# Changing an antibody against a DUF3489 domain-containing protein

Target, a DUF3489 domain-containing protein from Sphingomonadales: MTKQTDTAAAPKRETKINKVVALLKRKQGATLDDMVKATGWLPHTARAAMTGLKKKGHTIERDTRGEVSCYHITKSA

Starting antibody Fv, with heavy chain (HC) and light chain (LC) each numbered sequentially: VH: EVQLVESGAEVKKPGSSVKVSCKASGGTSSNYQDTWVRQAPGQGLEWVGGFFLKSGVANYAQKFQGRVTITADESTSTAYMELTSLTSEDTAVYYCARERIFTNKRITPWGQGTLVTVSS VL: DIQLTQSPSSLSASVGDRVTITCQASQDIEKYLNWYQQKPGKAPNLLIYDANKLKTGVPSRFRGSGSGTDFTFTISSLQPEDIATYYCQQDYLIIDTFGQGTRLEIK

Modelled complex:
């Protein structure tokens, strides 16, 4: 199991936001559940993070796979 | 099944531009990336860029930033790749392809390729 | 951009041989690695997607494996029609990349 402890710093929210960005940059994107599992956030926190990323200039597209919404960054800020 | 047909071969002078077209038939999906890949004679495949039709956003390989523009016209089901400031190193076959997003990533068919020759 | 490094760059093998080609990614790309075959004068043709899933109609002698950064493509018993150049390609990120290719020749 690969660890990323060498990048952990006092502001842990920035590290978790970077995880969300990495998930969203995957071509298949990420479901809300993917983001929750990666961060330990509540679902509404993950949704708010995506809103913040859009405000920073990221283009985030939503699509549906079955009954589940899937999000991905098609262009970075 | 979607079929992709590219425009005919081009001969260009250094410093000029080329615009290759790729017309799709038999498909209607808007949730795909129009992908462009080139191959110089005797060389490997090189991803040039993609255009995500749904958002109208293009992404380019770093090597082509500033020289390439990829667009699409939904009404004619045609994608375009324009490459400017051509040099002899841009001589290649340019392929279009479609890549579905959010699916099992089944690769759509490739176009037949467009030979662009850049010579003095 | 994600770098993909194939090994070897070229090889010669006899009909019936087992052929192995590797692809190493510069970062973890999970299983999002595809393998293409390209015969001279033709567009590339997808053989394997998601590291190990065989595209419909592709002969079962072709196999892929791996995840993360290390991937392997195998032909279990080389046939004469398998003369081609083989490419790995990642579609983990929006910006795709290809490996440099492996040219396969028959002895």
């Amino acid at each position: 199991m690969t660890k990323q402890t060498d990048t952990a710093a006092a502001p842990k929210r920035e590290t978790k936001i970077n995880k969300v960005v990495a998930l969203l940059k995957r071509k298949q994107g990420a479901t809300l559940d993917d983001m929750v599992k990666a961060t330990g956030w509540l679902p509404h926190t993950a949704r708010a993070a995506m809103t913040g990323l859009k405000k920073k200039g990221h283009t985030i597209e939503r699509d549906t796979r079955g009954e589940v919404s899937c999000y991905h960054i098609t262009k970075s800020a | 099944e979607v079929q992709l047909v590219e425009s005919g071969a081009e001969v260009k002078k250094p410093g000029s531009s080329v615009k290759v077209s790729c017309k799709a038939s038999g498909g209607t999906s808007s949730n795909y990336q129009d992908t462009w890949v080139r191959q110089a004679p005797g060389q490997g495949l090189e991803w040039v860029g993609g255009f995500f039709l749904k958002s109208g956003v293009a992404n380019y390989a770093q090597k082509f930033q500033g020289r390439v523009t990829i667009t699409a016209d939904e009404s004619t089901s045609t994608a375009y790749m324009e490459l400017t400031s051509l040099t002899s190193e841009d001589t290649a076959v340019y392929y279009c392809a479609r890549e579905r997003i959010f699916t099992n990533k089944r690769i759509t068919p490739w176009g037949q390729g467009t030979l662009v020759t850049v010579s003095s | 951009d994600i770098q993909l490094t194939q090994s070897p760059s070229s090889l010669s093998a006899s009909v019936g041989d087992r052929v192995t080609i590797t692809c190493q990614a510069s970062q973890d790309i999970e299983k999002y690695l595809n393998w293409y075959q390209q015969k001279p004068g033709k567009a590339p043709n997808l053989l394997i997607y998601d590291a190990n899933k065989l595209k419909t109609g592709v002969p079962s002698r072709f196999r892929g494996s791996g995840s993360g950064t290390d991937f392997t493509f195998t032909i279990s018993s080389l046939q004469p029609e398998d003369i081609a150049t083989y490419y790995c390609q990642q579609d983990y990120l929006i910006i795709d990349t290809f490996g440099q290719g492996t040219r396969l020749e028959i002895k």

All structures and binding effects described here were predicted rather than measured.

## HC lysine 105 to leucine, LC tyrosine 92 to glutamate

This candidate scored below the starting design, which remained the reference. LC Tyr92, in CDR-L3, had packed against target Arg26 and shared a backbone hydrogen bond with target Lys27, while HC Lys105 had no steady contact. Glutamate might have paired with Arg26, but no reliable pose emerged.

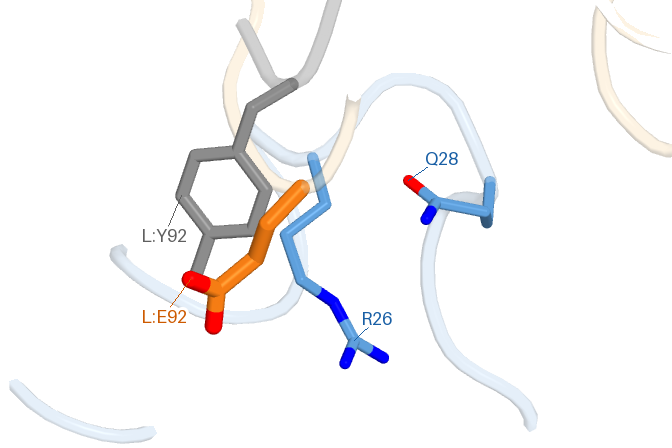
LC tyrosine 92 to glutamate near target Arg26 and Gln28, with the old side chain gray, the new one orange and target residues blue. Here and below, any dashes link polar atoms that lie close in one sampled model; the text counts only contacts that most of the models share.

## LC tyrosine 92 to arginine, LC leucine 93 to valine

Computed binding went down. LC Tyr92 and Leu93 had rested against target Arg26 and Lys25, respectively. The new placement was uncertain, but with both charges now tried at LC 92, losing the ring seemed a plausible shared cost.

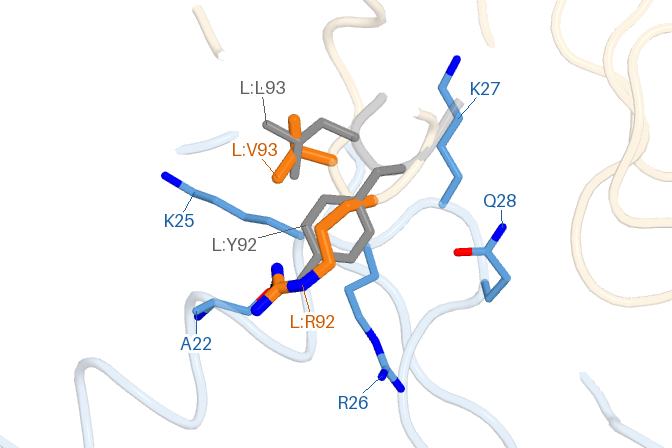
LC tyrosine 92 to arginine and leucine 93 to valine near target Lys25, Arg26 and Lys27.

## HC isoleucine 101 to tyrosine, HC phenylalanine 102 to asparagine

The candidate scored about level with the reference and was not kept. In CDR-H3, HC Ile101 had packed against target His72, and HC Phe102 against target Gln28, Asp63, Cys70 and His72. Without a dependable pose, the tolerance of these changes went unexplained.

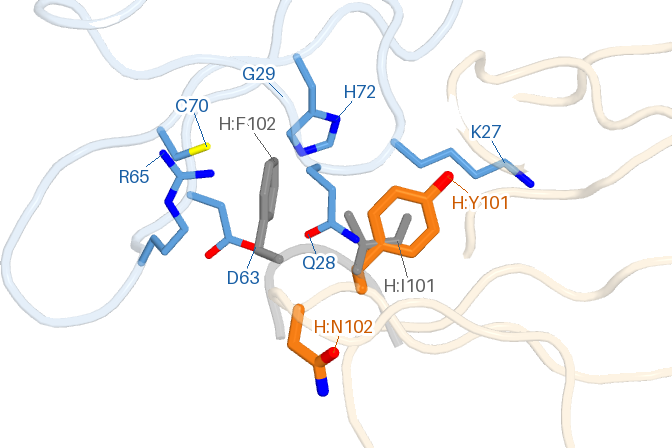
HC isoleucine 101 to tyrosine and phenylalanine 102 to asparagine near target Asp63, Cys70 and His72.

## HC valine 57 to threonine, HC phenylalanine 102 to methionine

Computed binding went up, and this candidate became the reference. In CDR-H2, HC Thr57 kept valine's packing against target Lys75, reached Thr59 and hydrogen-bonded to Thr74, as its added hydroxyl allowed. HC Met102 lay against target Asp63, Cys70, Tyr71 and His72, and its backbone bonded to target Lys27 instead of Arg65. Flexible methionine may have fitted these strands better than a rigid ring, although either change could have supplied the gain.

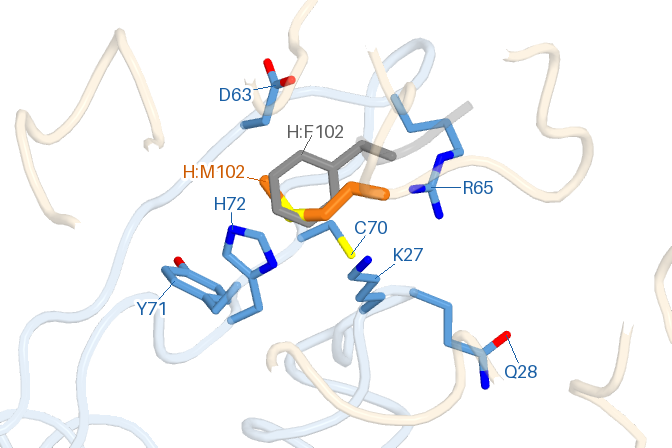
HC phenylalanine 102 to methionine near target Asp63, Cys70, Tyr71 and His72.

## HC serine 55 to tyrosine, LC tyrosine 92 to valine

This pair scored far below the reference, and its position on the target was unresolved. HC Ser55 had touched target Glu61 and hydrogen-bonded to Thr74. Tyrosine may have crowded that spot, while valine at LC 92 offered target Arg26 less surface than the ring had.

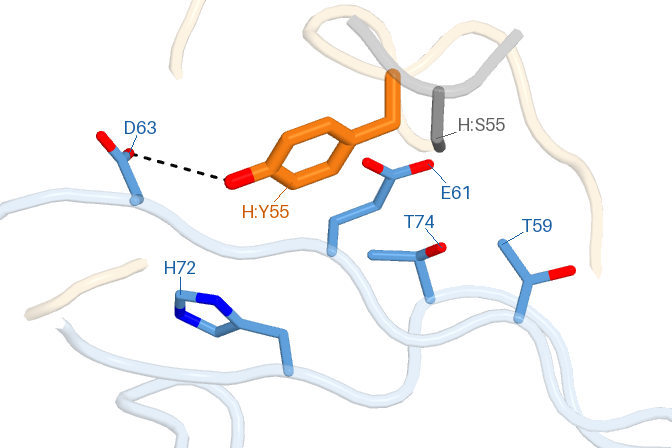
HC serine 55 to tyrosine near target Glu61 and Thr74.

## HC phenylalanine 52 to leucine, HC lysine 54 to serine

Computed binding fell sharply. HC Phe52 had covered target His72 and Thr74, while HC Lys54 lay along target Glu61 and bonded to the Arg62 backbone. Shortening both may have loosened CDR-H2's hold, though no trustworthy structure confirmed this.

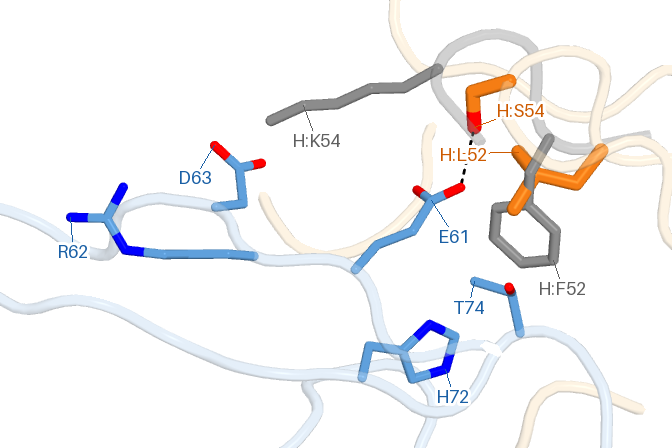
HC phenylalanine 52 to leucine and lysine 54 to serine near target Glu61, Arg62, His72 and Thr74.

## LC tyrosine 32 to phenylalanine, LC tyrosine 92 to arginine

The result was far below the reference, with no settled pose. LC Tyr32, in CDR-L1, had packed against and hydrogen-bonded to target Gln28; phenylalanine lacked its hydroxyl. The simultaneous loss of the LC Tyr92 ring obscured how much that mattered.

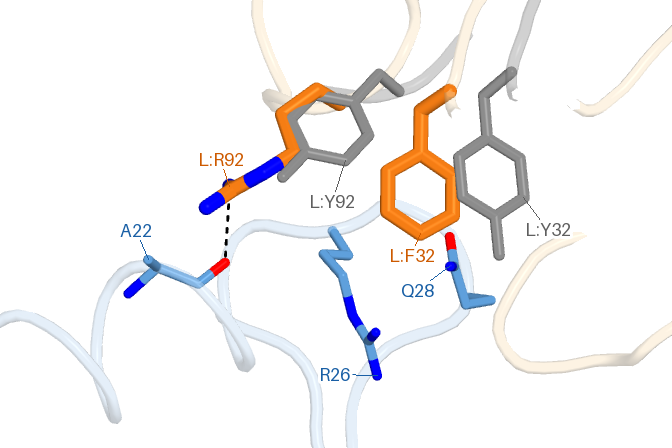
LC tyrosine 32 to phenylalanine and tyrosine 92 to arginine near target Arg26 and Gln28.

## HC methionine 102 to arginine, LC leucine 93 to proline

Computed binding dropped steeply, and the antibody could not be placed reliably. Arginine put a charge where HC Met102 had packed against target Cys70, Tyr71 and His72. LC Leu93 had only grazed target Lys25 and Lys27, but proline could have distorted the neighboring backbone bond to Lys27.

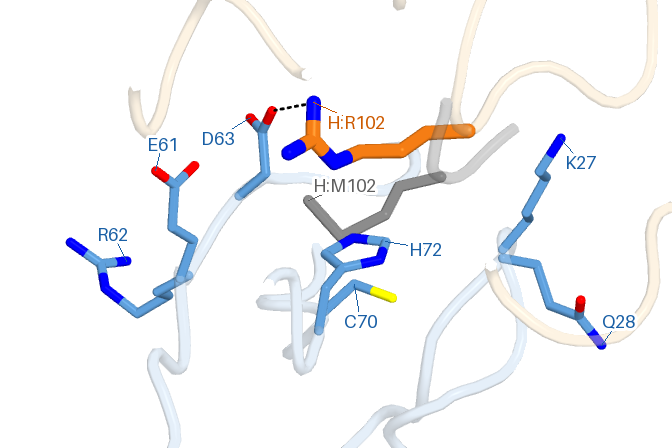
HC methionine 102 to arginine near target Asp63, Cys70 and His72.

## HC phenylalanine 52 to glutamine, HC threonine 57 to tyrosine

Computed binding held roughly steady, so the reference stayed. HC Gln52 only brushed target His72 and Thr74, where phenylalanine had packed. HC Tyr57 lay against target Thr59, Thr74 and Lys75, but the hydrogen bonds to Thr74 from HC 55, 57 and 59 disappeared. The new ring may have offset these losses.

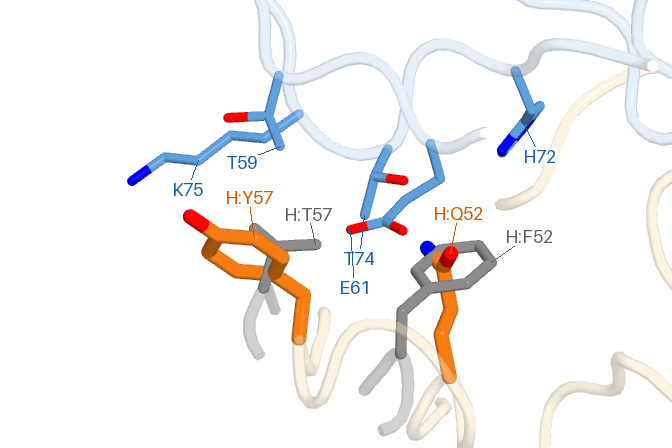
HC phenylalanine 52 to glutamine and threonine 57 to tyrosine near target Thr59, His72, Thr74 and Lys75.

## HC glutamine 33 to arginine, HC threonine 103 to glutamine

This candidate scored far above the reference and replaced it. HC Thr103 had skimmed target Arg65, whereas the longer glutamine hydrogen-bonded to the target Thr64 backbone. In CDR-H1, HC Arg33 turned a faint contact with target Lys27 into a close approach of like charges, normally unfavorable. LC Asp91 regained packing against Lys27, while HC Met102 lost its bond there. These contacts explained the large gain only partly.

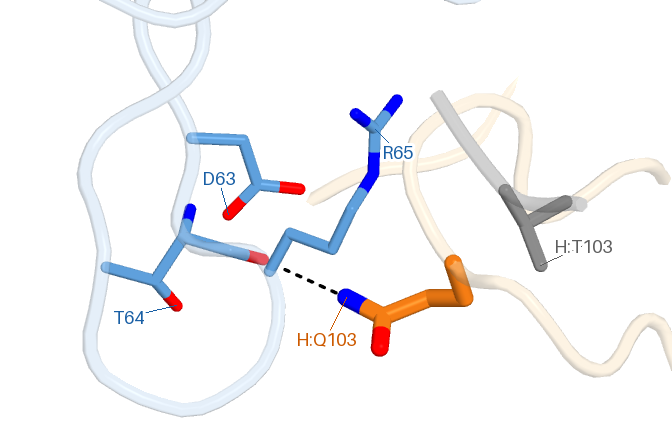
HC threonine 103 to glutamine near target Asp63, Thr64 and Arg65.

## LC leucine 93 to valine, LC isoleucine 94 to serine

Computed binding went down substantially. LC Val93 remained as peripheral as leucine. LC Ser94 hydrogen-bonded to target His72 but gave up isoleucine's packing against target Lys27, and HC Ile101 also lost its packing there. Nonpolar cover for the lysine's hydrocarbon stem was probably worth more than the new bond.

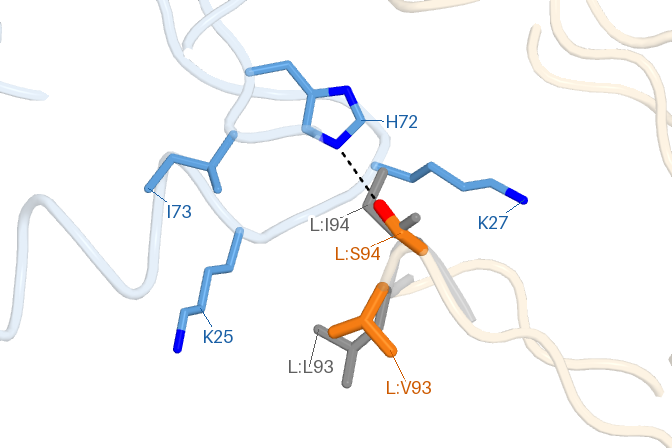
LC leucine 93 to valine and isoleucine 94 to serine near target Lys25, Lys27 and His72.

## HC asparagine 59 to histidine, LC aspartate 91 to glutamine

The candidate scored well below the reference. HC His59 kept asparagine's bond to the target Thr74 backbone and added packing, while LC Gln91 still touched target Lys27. The contacts did not explain the drop, though removing a negative charge beside that lysine may have contributed.

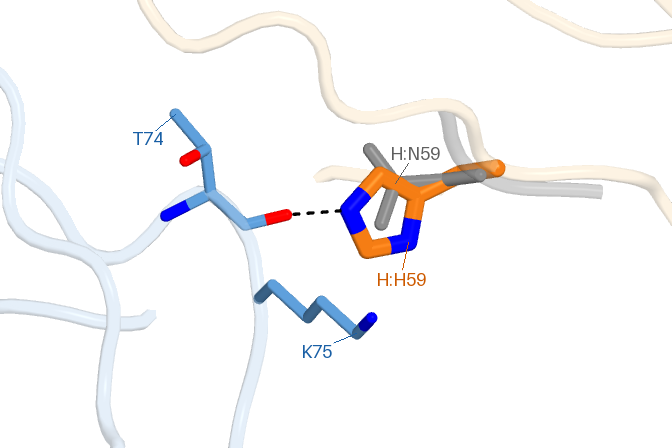
HC asparagine 59 to histidine near target Thr74 and Lys75.

## HC phenylalanine 52 to arginine, HC methionine 102 to leucine

A large fall in computed binding followed. HC Arg52 exchanged ring packing for a salt bridge to target Asp63 and a hydrogen bond to His72. Branched HC Leu102 only grazed target Thr64, giving up methionine's broad strand contact, and HC Asn31 lost its bond to target Asp63. The new polar contacts apparently could not compensate.

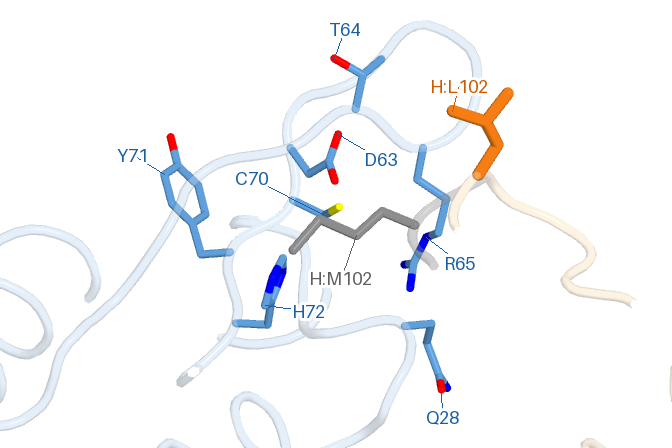
HC methionine 102 to leucine near target Asp63, Thr64, Cys70 and His72.

## HC glutamate 99 to glutamine, HC methionine 102 to aspartate

These changes scored far below the reference and yielded no credible pose. Neutral glutamine could not maintain HC Glu99's salt bridge with target Lys27. Aspartate put a short, negative side chain where methionine had packed against target Asp63, possibly adding repulsion.

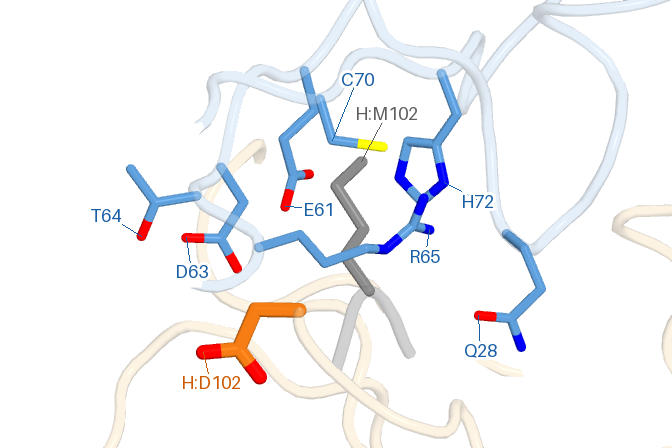
HC methionine 102 to aspartate, laid onto the earlier design's pose, near target Asp63, Cys70 and His72.

## HC serine 30 to arginine, LC leucine 93 to lysine

Computed binding rose, making this candidate the reference. Like serine, HC Arg30 had no steady contact, and LC Lys93 merely brushed target Lys25 and Lys27, as leucine had. Elsewhere, HC Phe52 and Ser55 gained contacts with target Glu61 while HC Lys54 lost its own, so the benefit may have been indirect.

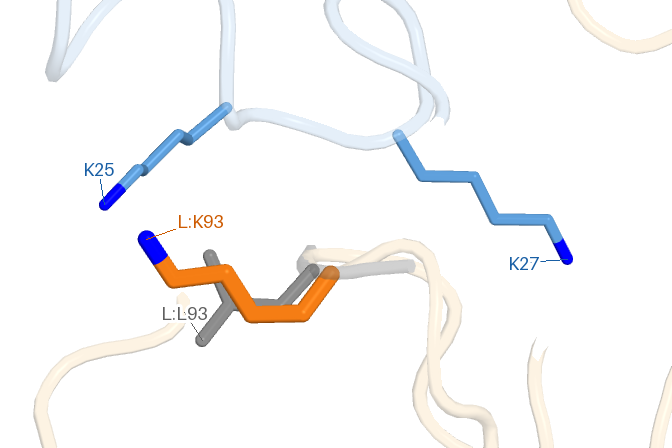
LC leucine 93 to lysine near target Lys25 and Lys27.

## HC asparagine 31 to aspartate, LC isoleucine 94 to phenylalanine

This candidate scored far below the reference, with its pose in doubt. HC Asn31 had hydrogen-bonded to target Asp63, which aspartate would be expected to repel. Phenylalanine may also have been too bulky where LC Ile94 had fitted against target Lys27.

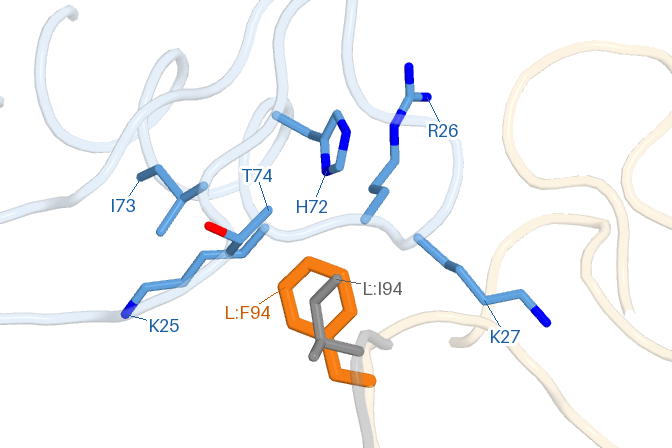
LC isoleucine 94 to phenylalanine near target Lys27, His72 and Thr74.

## The final design and what the target favored

The best design carried HC Arg30, Arg33, Thr57, Met102 and Gln103 with LC Lys93. It scored far above the start and had a confidently predicted interface.

Final sequence: VH: EVQLVESGAEVKKPGSSVKVSCKASGGTSRNYRDTWVRQAPGQGLEWVGGFFLKSGTANYAQKFQGRVTITADESTSTAYMELTSLTSEDTAVYYCARERIMQNKRITPWGQGTLVTVSS VL: DIQLTQSPSSLSASVGDRVTITCQASQDIEKYLNWYQQKPGKAPNLLIYDANKLKTGVPSRFRGSGSGTDFTFTISSLQPEDIATYYCQQDYKIIDTFGQGTRLEIK

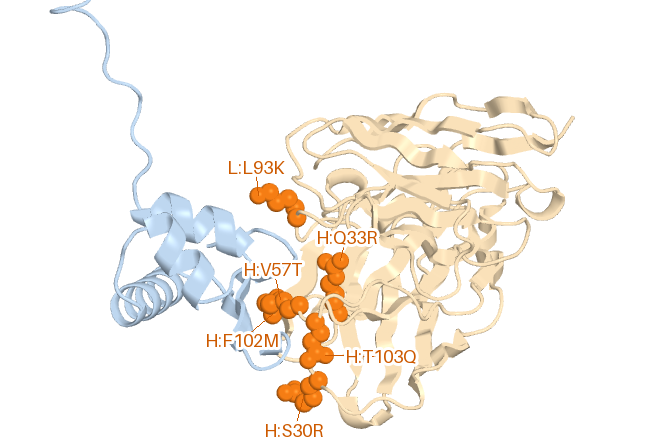
The final complex, with the target pale blue, the binder pale orange and side chains differing from the start as orange spheres.

At the target's Arg26–Gln28 loop, the predictions favored acidic partners combined with close packing. HC Glu99 and LC Asp96 formed salt bridges with Lys27, while LC Asp91, LC Ile94 and HC Ile101 packed against it. LC Glu30 and Tyr92 held Arg26, and LC Tyr32 met Gln28.

On the target's strands, they favored flexible, nonpolar HC Met102 across Asp63 and Cys70–His72, and aromatic HC Phe52 over His72 and Thr74. Small polar residues supplied hydrogen bonds: HC Ser55 to Glu61, HC Thr57 and Asn59 to Thr74, and HC Asn31 to Asp63, which also paired with HC Arg100.

Because changes came in pairs, individual effects remained inferences. Even so, the predictions argued against replacing LC Tyr92 or Ile94, neutralizing the acids around target Lys27, adding negative charge beside target Asp63, or putting leucine or a charged residue at HC 102.